The target is the bacterial co-chaperonin GroES.

Target sequence: MMADKLNVTPLHDRVIVKPAPAEEKTSSGLIIPDTAKEKPQRGTVVAAGPGKKDEPVTVKEGDTVLYGKYAGTEIQIDGNDYLIMRESDILAIV

Starting nanobody, numbered sequentially along its chain: QVQLVESGGGLVQAGGTLKLSCAASGSIASIDLMAWYRQAPGKQRELVASILRDGYILYADSVKGRFTISKDNAENTLYLRMNSLKPEDTAVYYCKAGILVGGDRLRYWGQGTQVTVSS

The predicted pose of the binder on its target:
Amino acid sequence: MMADKLNVTPLHDRVIVKPAPAEEKTSSGLIIPDTAKEKPQRGTVVAAGPGKKDEPVTVKEGDTVLYGKYAGTEIQIDGNDYLIMRESDILAIV
Amino acid sequence: QVQLVESGGGLVQAGGTLKLSCAASGSIASIDLMAWYRQAPGKQRELVASILRDGYILYADSVKGRFTISKDNAENTLYLRMNSLKPEDTAVYYCKAGILVGGDRLRYWGQGTQVTVSS
């Protein structure tokens, strides 16, 4: 099954992102201390809107992106959790 | 805590119309998404439509052009107007609220309302 196909199509500049698994969790349950600075989050673009006239969305399905810790709104699609955000919430393609 | 109560379901003939309501109460100030989901017997719960705090609306491809989501902020009530209903729309329809509080993402669900579309 192609896990990144959705039955929804975002409009305008909206992008649906699958967050990456937490990198800092350990099998023993140890929690890595938060040393007071916000870190960007990483995820994979699973759907992207077409943008607006003269302002196309430049991220593409399959891109790995960085975004702010509080960016986006959680939405569940086909039993999986995603974030929907504006392209402007995306900090970088990596 | 958020409480969600759906209403407006029922039995209709194919081609008919229904309007669902979802009344939200409790600690609703932090809601950043409200949505309708549906679940037919033996199937996974699927997104039907959602509306974000800023008014952005997303529909499942299967309901575009037939269903309209809206929200009355003064009454804290989410609506789903369903036109041109088909037997495949038969399901229990659930209201969902998503909340972001202090970095935590929380989810609240209603009990559901049955929609049955006969041919």
């Amino acid at each position: 099954m192609m896990a990144d196909k959705l039955n929804v199509t975002p409009l305008h500049d909206r992008v649906i992102v699958k967050p990456a698994p937490a990198e800092e969790k350990t099998s023993s349950g140890l929690i890595i201390p938060d040393t007071a600075k916000e870190k960007p989050q990483r995820g994979t673009v699973v759907a992207a809107g077409p943008g607006k006239k003269d302002e196309p969305v430049t991220v593409k399905e399959g891109d790995t992106v960085l975004y702010g810790k509080y960016a986006g709104t959680e939405i569940q699609i086909d039993g999986n959790d995603y974030l929907i955000m504006r392209e402007s919430d995306i900090l970088a393609i990596v | 805590q958020v409480q969600l109560v759906e209403s407006g379901g029922g039995l209709v003939q194919a081609g008919g119309t229904l309007k669902l309501s979802c009344a939200a109460s409790g600690s609703i100030a932090s809601i950043d998404l409200m949505a309708w989901y549906r679940q037919a017997p033996g199937k996974q719960r699927e997104l039907v439509a959602s509306i974000l705090r800023d008014g952005y609306i997303l529909y499942a491809d299967s309901v575009k052009g037939r269903f309209t989501i809206s929200k009355d902020n003064a009454e804290n009530t989410l609506y789903l107007r369903m036109n041109s209903l088909k037997p495949e729309d038969t399901a229990v329809y659930y209201c969902k609220a998503g909340i972001l509080v202090g970095g935590d993402r929380l989810r609240y669900w209603g009990q559901g309302t049955q929609v049955t579309v006969s041919s």

Every structure and every effect on binding described here is a computer prediction, presumably a sensible estimate but never a measurement.

## Step 1: S50T/L52S

Both mutations fall in the binder's CDR2, where Ser50 grazes the target's Ile75 and Leu52 rests against its Thr73 and Ile84. The pair is expected to hurt, and the starting design remains the incumbent. The variant cannot be placed on the target reliably. Serine is probably too small and polar to cover the surface that leucine does, although S50T may also contribute.

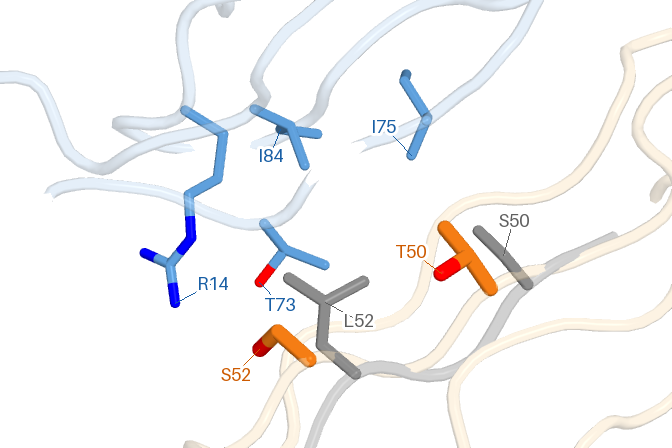
Close-up of S50T/L52S with target Arg14, Thr73, Ile75 and Ile84, showing old side chains in gray, new ones in orange and target residues in blue. Only one of the repeated predictions is pictured each time, with dashes for its possible hydrogen bonds; the text counts only contacts that most of the models share.

## Step 2: G102I

Gly102, in the binder's CDR3, has no lasting contact with the target. Replacing it with isoleucine gives a predicted loss and leaves the binding position uncertain. Contacts do not explain this, but glycine allows backbone angles that a branched residue resists, and the loop may need that freedom.

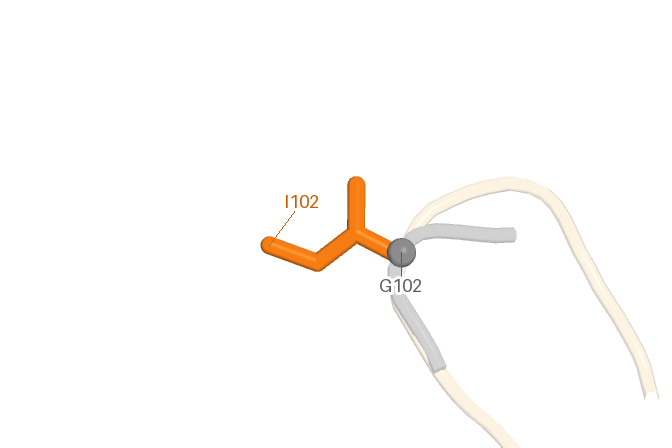
Close-up of G102I, with no target residue near enough to be drawn.

## Step 3: Y56N/L58F

In CDR2, Tyr56 hydrogen-bonds to the backbone of target Leu11 and lies against Leu11, Arg14 and Ile84, while Leu58 contacts target Val8. Predicted binding is greatly reduced, and no dependable complex emerges. Asparagine can form hydrogen bonds but lacks the reach and broad face of tyrosine. That is a likely cause, though the bulkier Phe58 cannot be cleared.

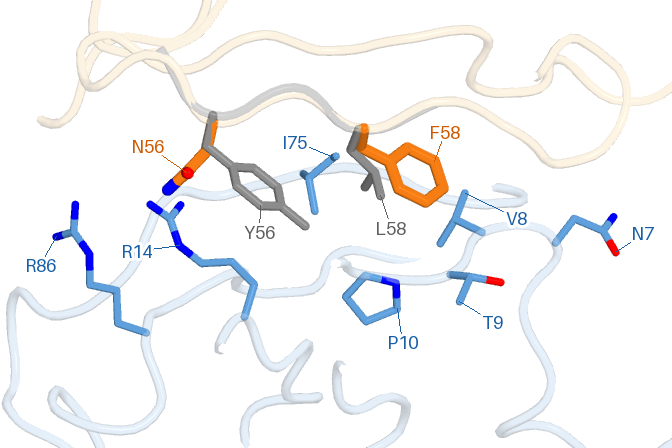
Y56N/L58F overlaid on the earlier design's pose, with target residues including Val8, Thr9, Pro10 and Arg14.

## Step 4: Y56P

Here Tyr56 changes alone, putting its hydrogen bond and its contacts with target Leu11, Arg14 and Ile84 to the test. The result is a large predicted loss, with no well-defined placement on the target. Proline offers neither an aromatic ring nor a hydroxyl, which suggests that the tyrosine is an anchor. It also constrains the backbone, so distortion of CDR2 may add to the cost.

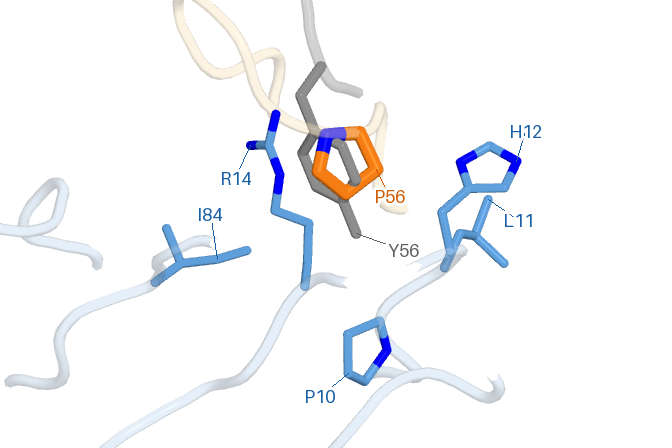
Y56P overlaid on the earlier design's pose, with target Pro10, Leu11, His12, Arg14 and Ile84.

## Step 5: L52Q/Y56D

The binder's Leu52 and Tyr56 both touch target Ile84, with the leucine also meeting Thr73 and the tyrosine Leu11 and Arg14. Making both more polar is expected to hurt badly, and the model finds no convincing arrangement. Aspartate might seem a good partner for Arg14, but any such attraction apparently cannot make up for uncovering the hydrophobic surface around Ile84.

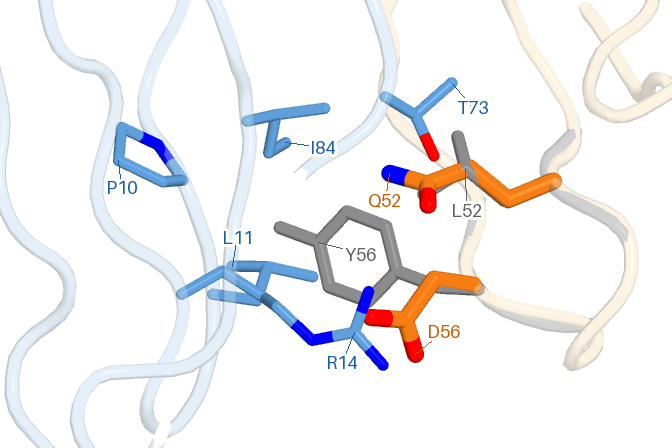
L52Q/Y56D overlaid on the earlier design's pose, with target Pro10, Leu11, Arg14, Thr73 and Ile84.

## Step 6: L58V/G103L

Leu58 sits against target Val8, and Gly103 in CDR3 only brushes target Tyr70. With both changed, predicted binding is reduced and the docking becomes uncertain. The shorter valine may fall short of Val8, or leucine may disturb a loop shaped around glycine. This step cannot separate the two.

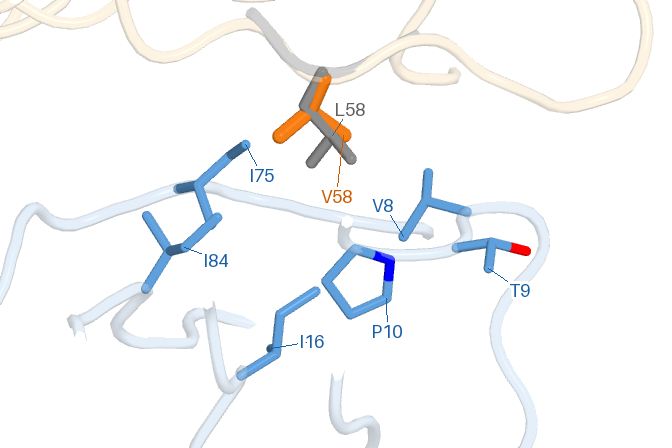
The L58V site overlaid on the earlier design's pose, with target residues including Val8, Thr9 and Pro10.

## Step 7: S50M/D54N

Ser50 has only its faint contact with target Ile75, whereas Asp54, also in CDR2, forms salt bridges with target Arg14 and Arg86. A large predicted loss follows, and the complex is too uncertain to read. Asparagine keeps roughly the shape of aspartate but removes the charge facing the arginines. This is the likeliest explanation, although methionine is not tested separately.

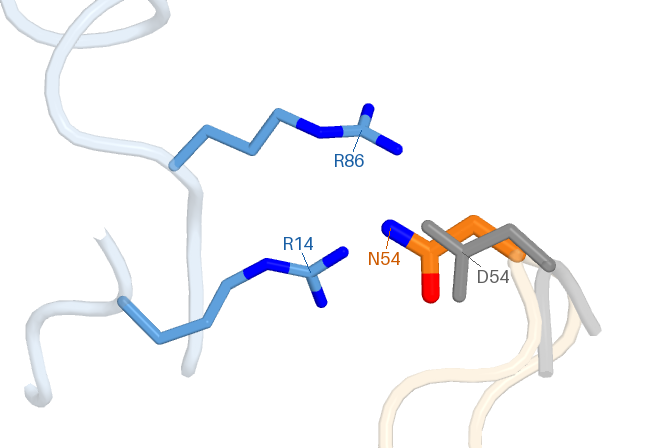
The D54N site overlaid on the earlier design's pose, with target Arg14 and Arg86.

## Step 8: R105L/R107L

In CDR3, Arg105 hydrogen-bonds to the backbone of target Ala71 and Gly72 and leans on Glu74 and Leu83. Arg107 forms salt bridges with target Glu74 and Asp81. Exchanging both for leucine is expected to hurt severely, and no trustworthy binding mode remains. Leucine side chains can supply neither the hydrogen bonds nor the charge, so this acidic region probably loses its polar partners.

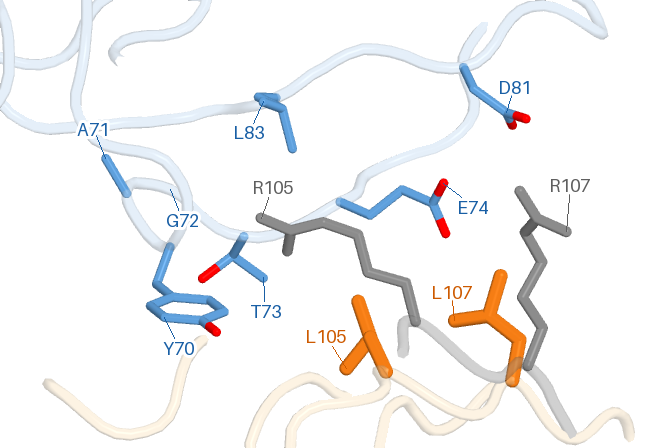
R105L/R107L overlaid on the earlier design's pose, with target residues including Ala71, Gly72, Glu74, Asp81 and Leu83.

## Step 9: L100R/R105F

Leu100 in CDR3 makes only glancing contact with target Tyr70. Arg105 bonds to the backbone of target Ala71 and Gly72 and touches Glu74 and Leu83. Predicted binding is improved, and this variant becomes the incumbent.

Arg100 now lies along Tyr70 and takes over the hydrogen bonds to Ala71 and Gly72, while Phe105 covers Thr73, Glu74 and Leu83. The mutations appear to divide the work: an arginine still serves the target backbone, which frees position 105 for a broad nonpolar ring. Neither is tried alone, so the credit belongs to the pair.

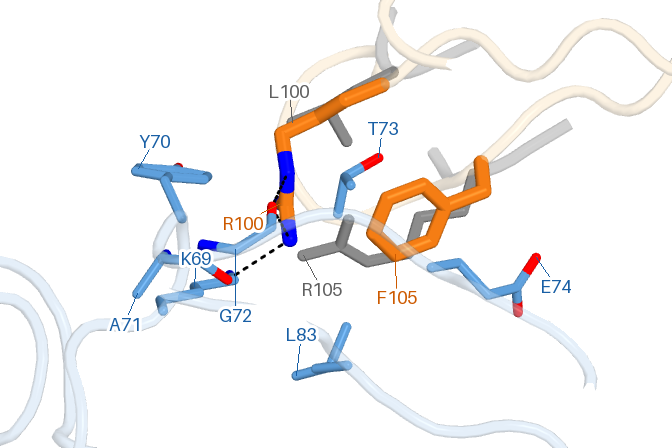
Close-up of L100R/R105F with target residues including Tyr70, Ala71, Gly72, Thr73, Glu74 and Leu83.

## Step 10: S30N/G103A

Ser30 in CDR1 makes no persistent contact, and Gly103 just skims target Tyr70. Against the new incumbent, predicted binding is sharply reduced, with no reliable placement. Such sparse contacts do not account for the result. Both variants that replace Gly103 fare worse, hinting that the loop needs glycine there, but each carries a second mutation.

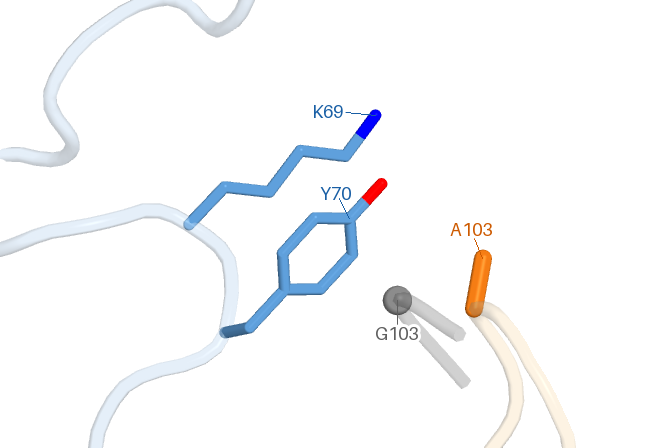
The G103A site overlaid on the earlier design's pose, with target Lys69 and Tyr70.

## Step 11: Y59G/I99L

Tyr59 in CDR2 lightly touches target Asn7 and Val8, and Ile99 in CDR3 has no regular partner on the target. The pair brings a predicted gain and is carried into the incumbent. Gly59 keeps the same faint contacts and Leu99 adds none, so the interface offers no explanation. An indirect effect on loop shape is possible, from either mutation or both.

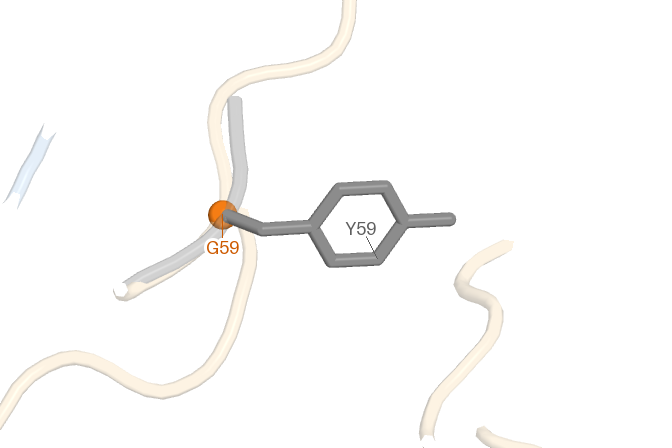
Close-up of the Y59G site, with no target residue near enough to be drawn.

## Step 12: R100D/F105Y

In the current incumbent, Arg100 rests on target Tyr70 and hydrogen-bonds to its backbone, and Phe105 spans target Thr73, Glu74 and Leu83. The outcome is a large predicted loss. Asp100 makes no sustained contact, and Tyr105 retains only Glu74. Aspartate is short and cannot donate hydrogen bonds to backbone carbonyls, so this part of CDR3 probably loses its hold.

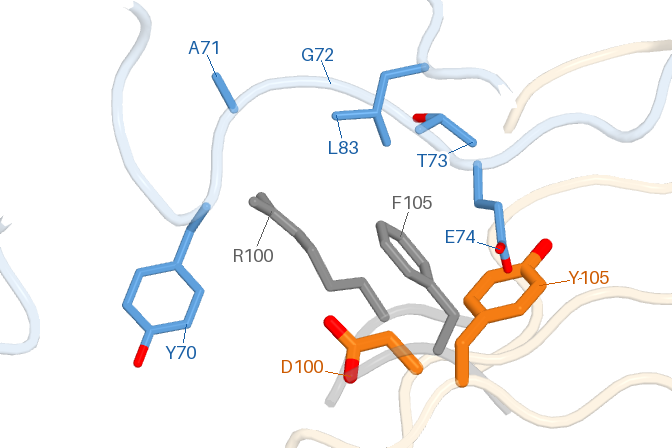
Close-up of R100D/F105Y with target Tyr70, Ala71, Gly72, Thr73, Glu74 and Leu83.

## Step 13: R100D

Phe105 now stays in place, and only Arg100, with its contact and backbone hydrogen bond to target Tyr70, is replaced. Predicted binding is again greatly reduced, this time without a dependable complex. R100D is therefore enough for a large loss, which supports the need for a long hydrogen-bond donor here. The effect of F105Y by itself remains unknown.

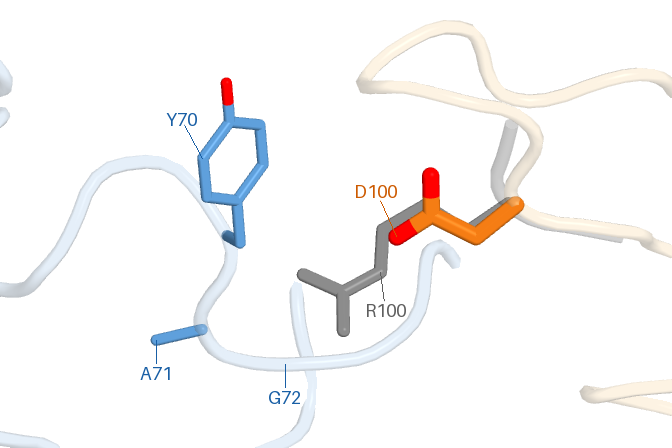
R100D overlaid on the earlier design's pose, with target Tyr70, Ala71 and Gly72.

## Step 14: D32E/G59S

Asp32 in CDR1 grazes target Thr73, and Gly59 has slight contact with target Asn7 and Val8. These modest substitutions are expected to hurt, so the incumbent stands. Glu32 brushes Gly72 as well as Thr73, and Ser59 touches what glycine did. Such small differences leave the cause unclear.

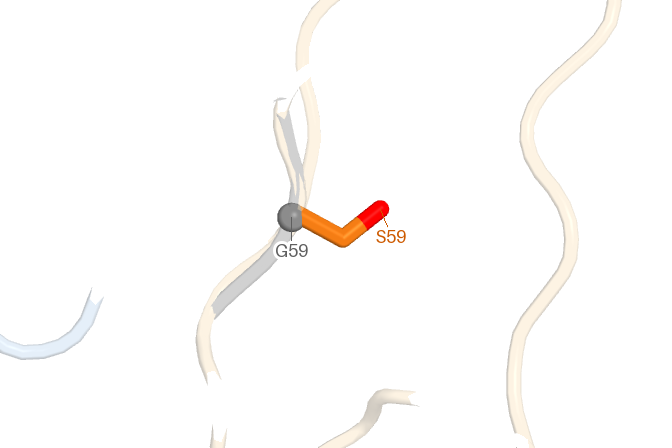
Close-up of the G59S site, with no target residue near enough to be drawn.

## Step 15: R107Y

The incumbent's Arg107 forms a salt bridge with target Glu74. Tyrosine in its place produces a predicted loss. Tyr107 lies against Glu74 and hydrogen-bonds to it, so the contact survives but the charge pairing does not. This acidic site seems to prefer a positive partner, consistent with the loss for R105L/R107L.

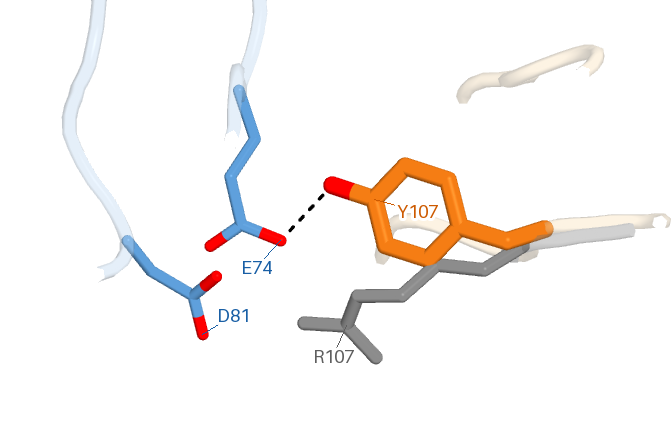
Close-up of R107Y with target Glu74 and Asp81.

## Step 16: S50F

Ser50 in CDR2 still makes only marginal contact with target Ile75. Phenylalanine is expected to help, and the variant becomes the incumbent. Phe50 settles against both Ile75 and Ile84. Elsewhere, binder Leu52 regains contact with target Thr73, and Leu58 extends to target Thr9 and Pro10.

The ring probably fills a hydrophobic gap that serine leaves open, seating CDR2 more closely. Since a large residue fits here, the losses in steps 1 and 7 more plausibly come from the accompanying L52S and D54N than from added bulk at position 50.

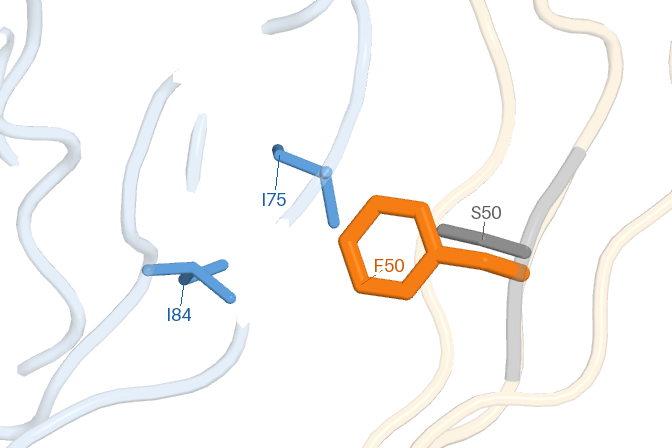
Close-up of S50F with target Ile75 and Ile84.

## The resulting design

The best design overall carries S50F/Y59G/I99L/L100R/R105F. Its predicted binding is greatly improved over the start, though the modelled interface is only moderately certain.

Final sequence: QVQLVESGGGLVQAGGTLKLSCAASGSIASIDLMAWYRQAPGKQRELVAFILRDGYILGADSVKGRFTISKDNAENTLYLRMNSLKPEDTAVYYCKAGLRVGGDFLRYWGQGTQVTVSS

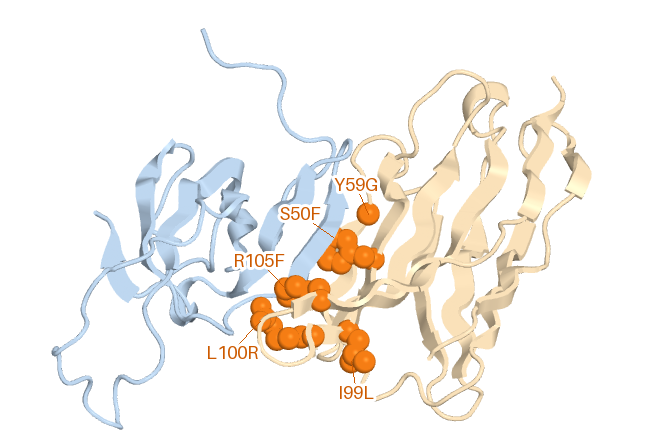
The whole final complex, with the target in pale blue, the binder in pale orange and side chains that differ from the start as orange spheres.

The predictions favor nonpolar cover for the target's strand surface at Thr73, Ile75, Leu83 and Ile84, supplied by the binder's Leu33, Phe50, Leu52 and Phe105. Tyr56 joins ring contacts to a hydrogen bond with the backbone of target Leu11, and Leu58 follows the target loop from Val8 to Leu11.

Around this core, the favored side chains match the target's polar groups. Binder Asp54 faces Arg14 and Arg86, Arg107 faces Glu74 and Asp81, and Arg100 reaches Tyr70 and the backbone of Ala71 and Gly72. Framework Tyr37 bonds to target Gln76, and Asp61 to Asn7 and Thr9, although neither binder residue is varied.

The predictions argue against replacing Tyr56, reversing the charge at position 100, removing it at 107, or putting isoleucine in place of Gly102. With less certainty, since the evidence comes from paired mutations, they also discourage polar residues at 52, a neutral residue at 54 and any side chain at 103.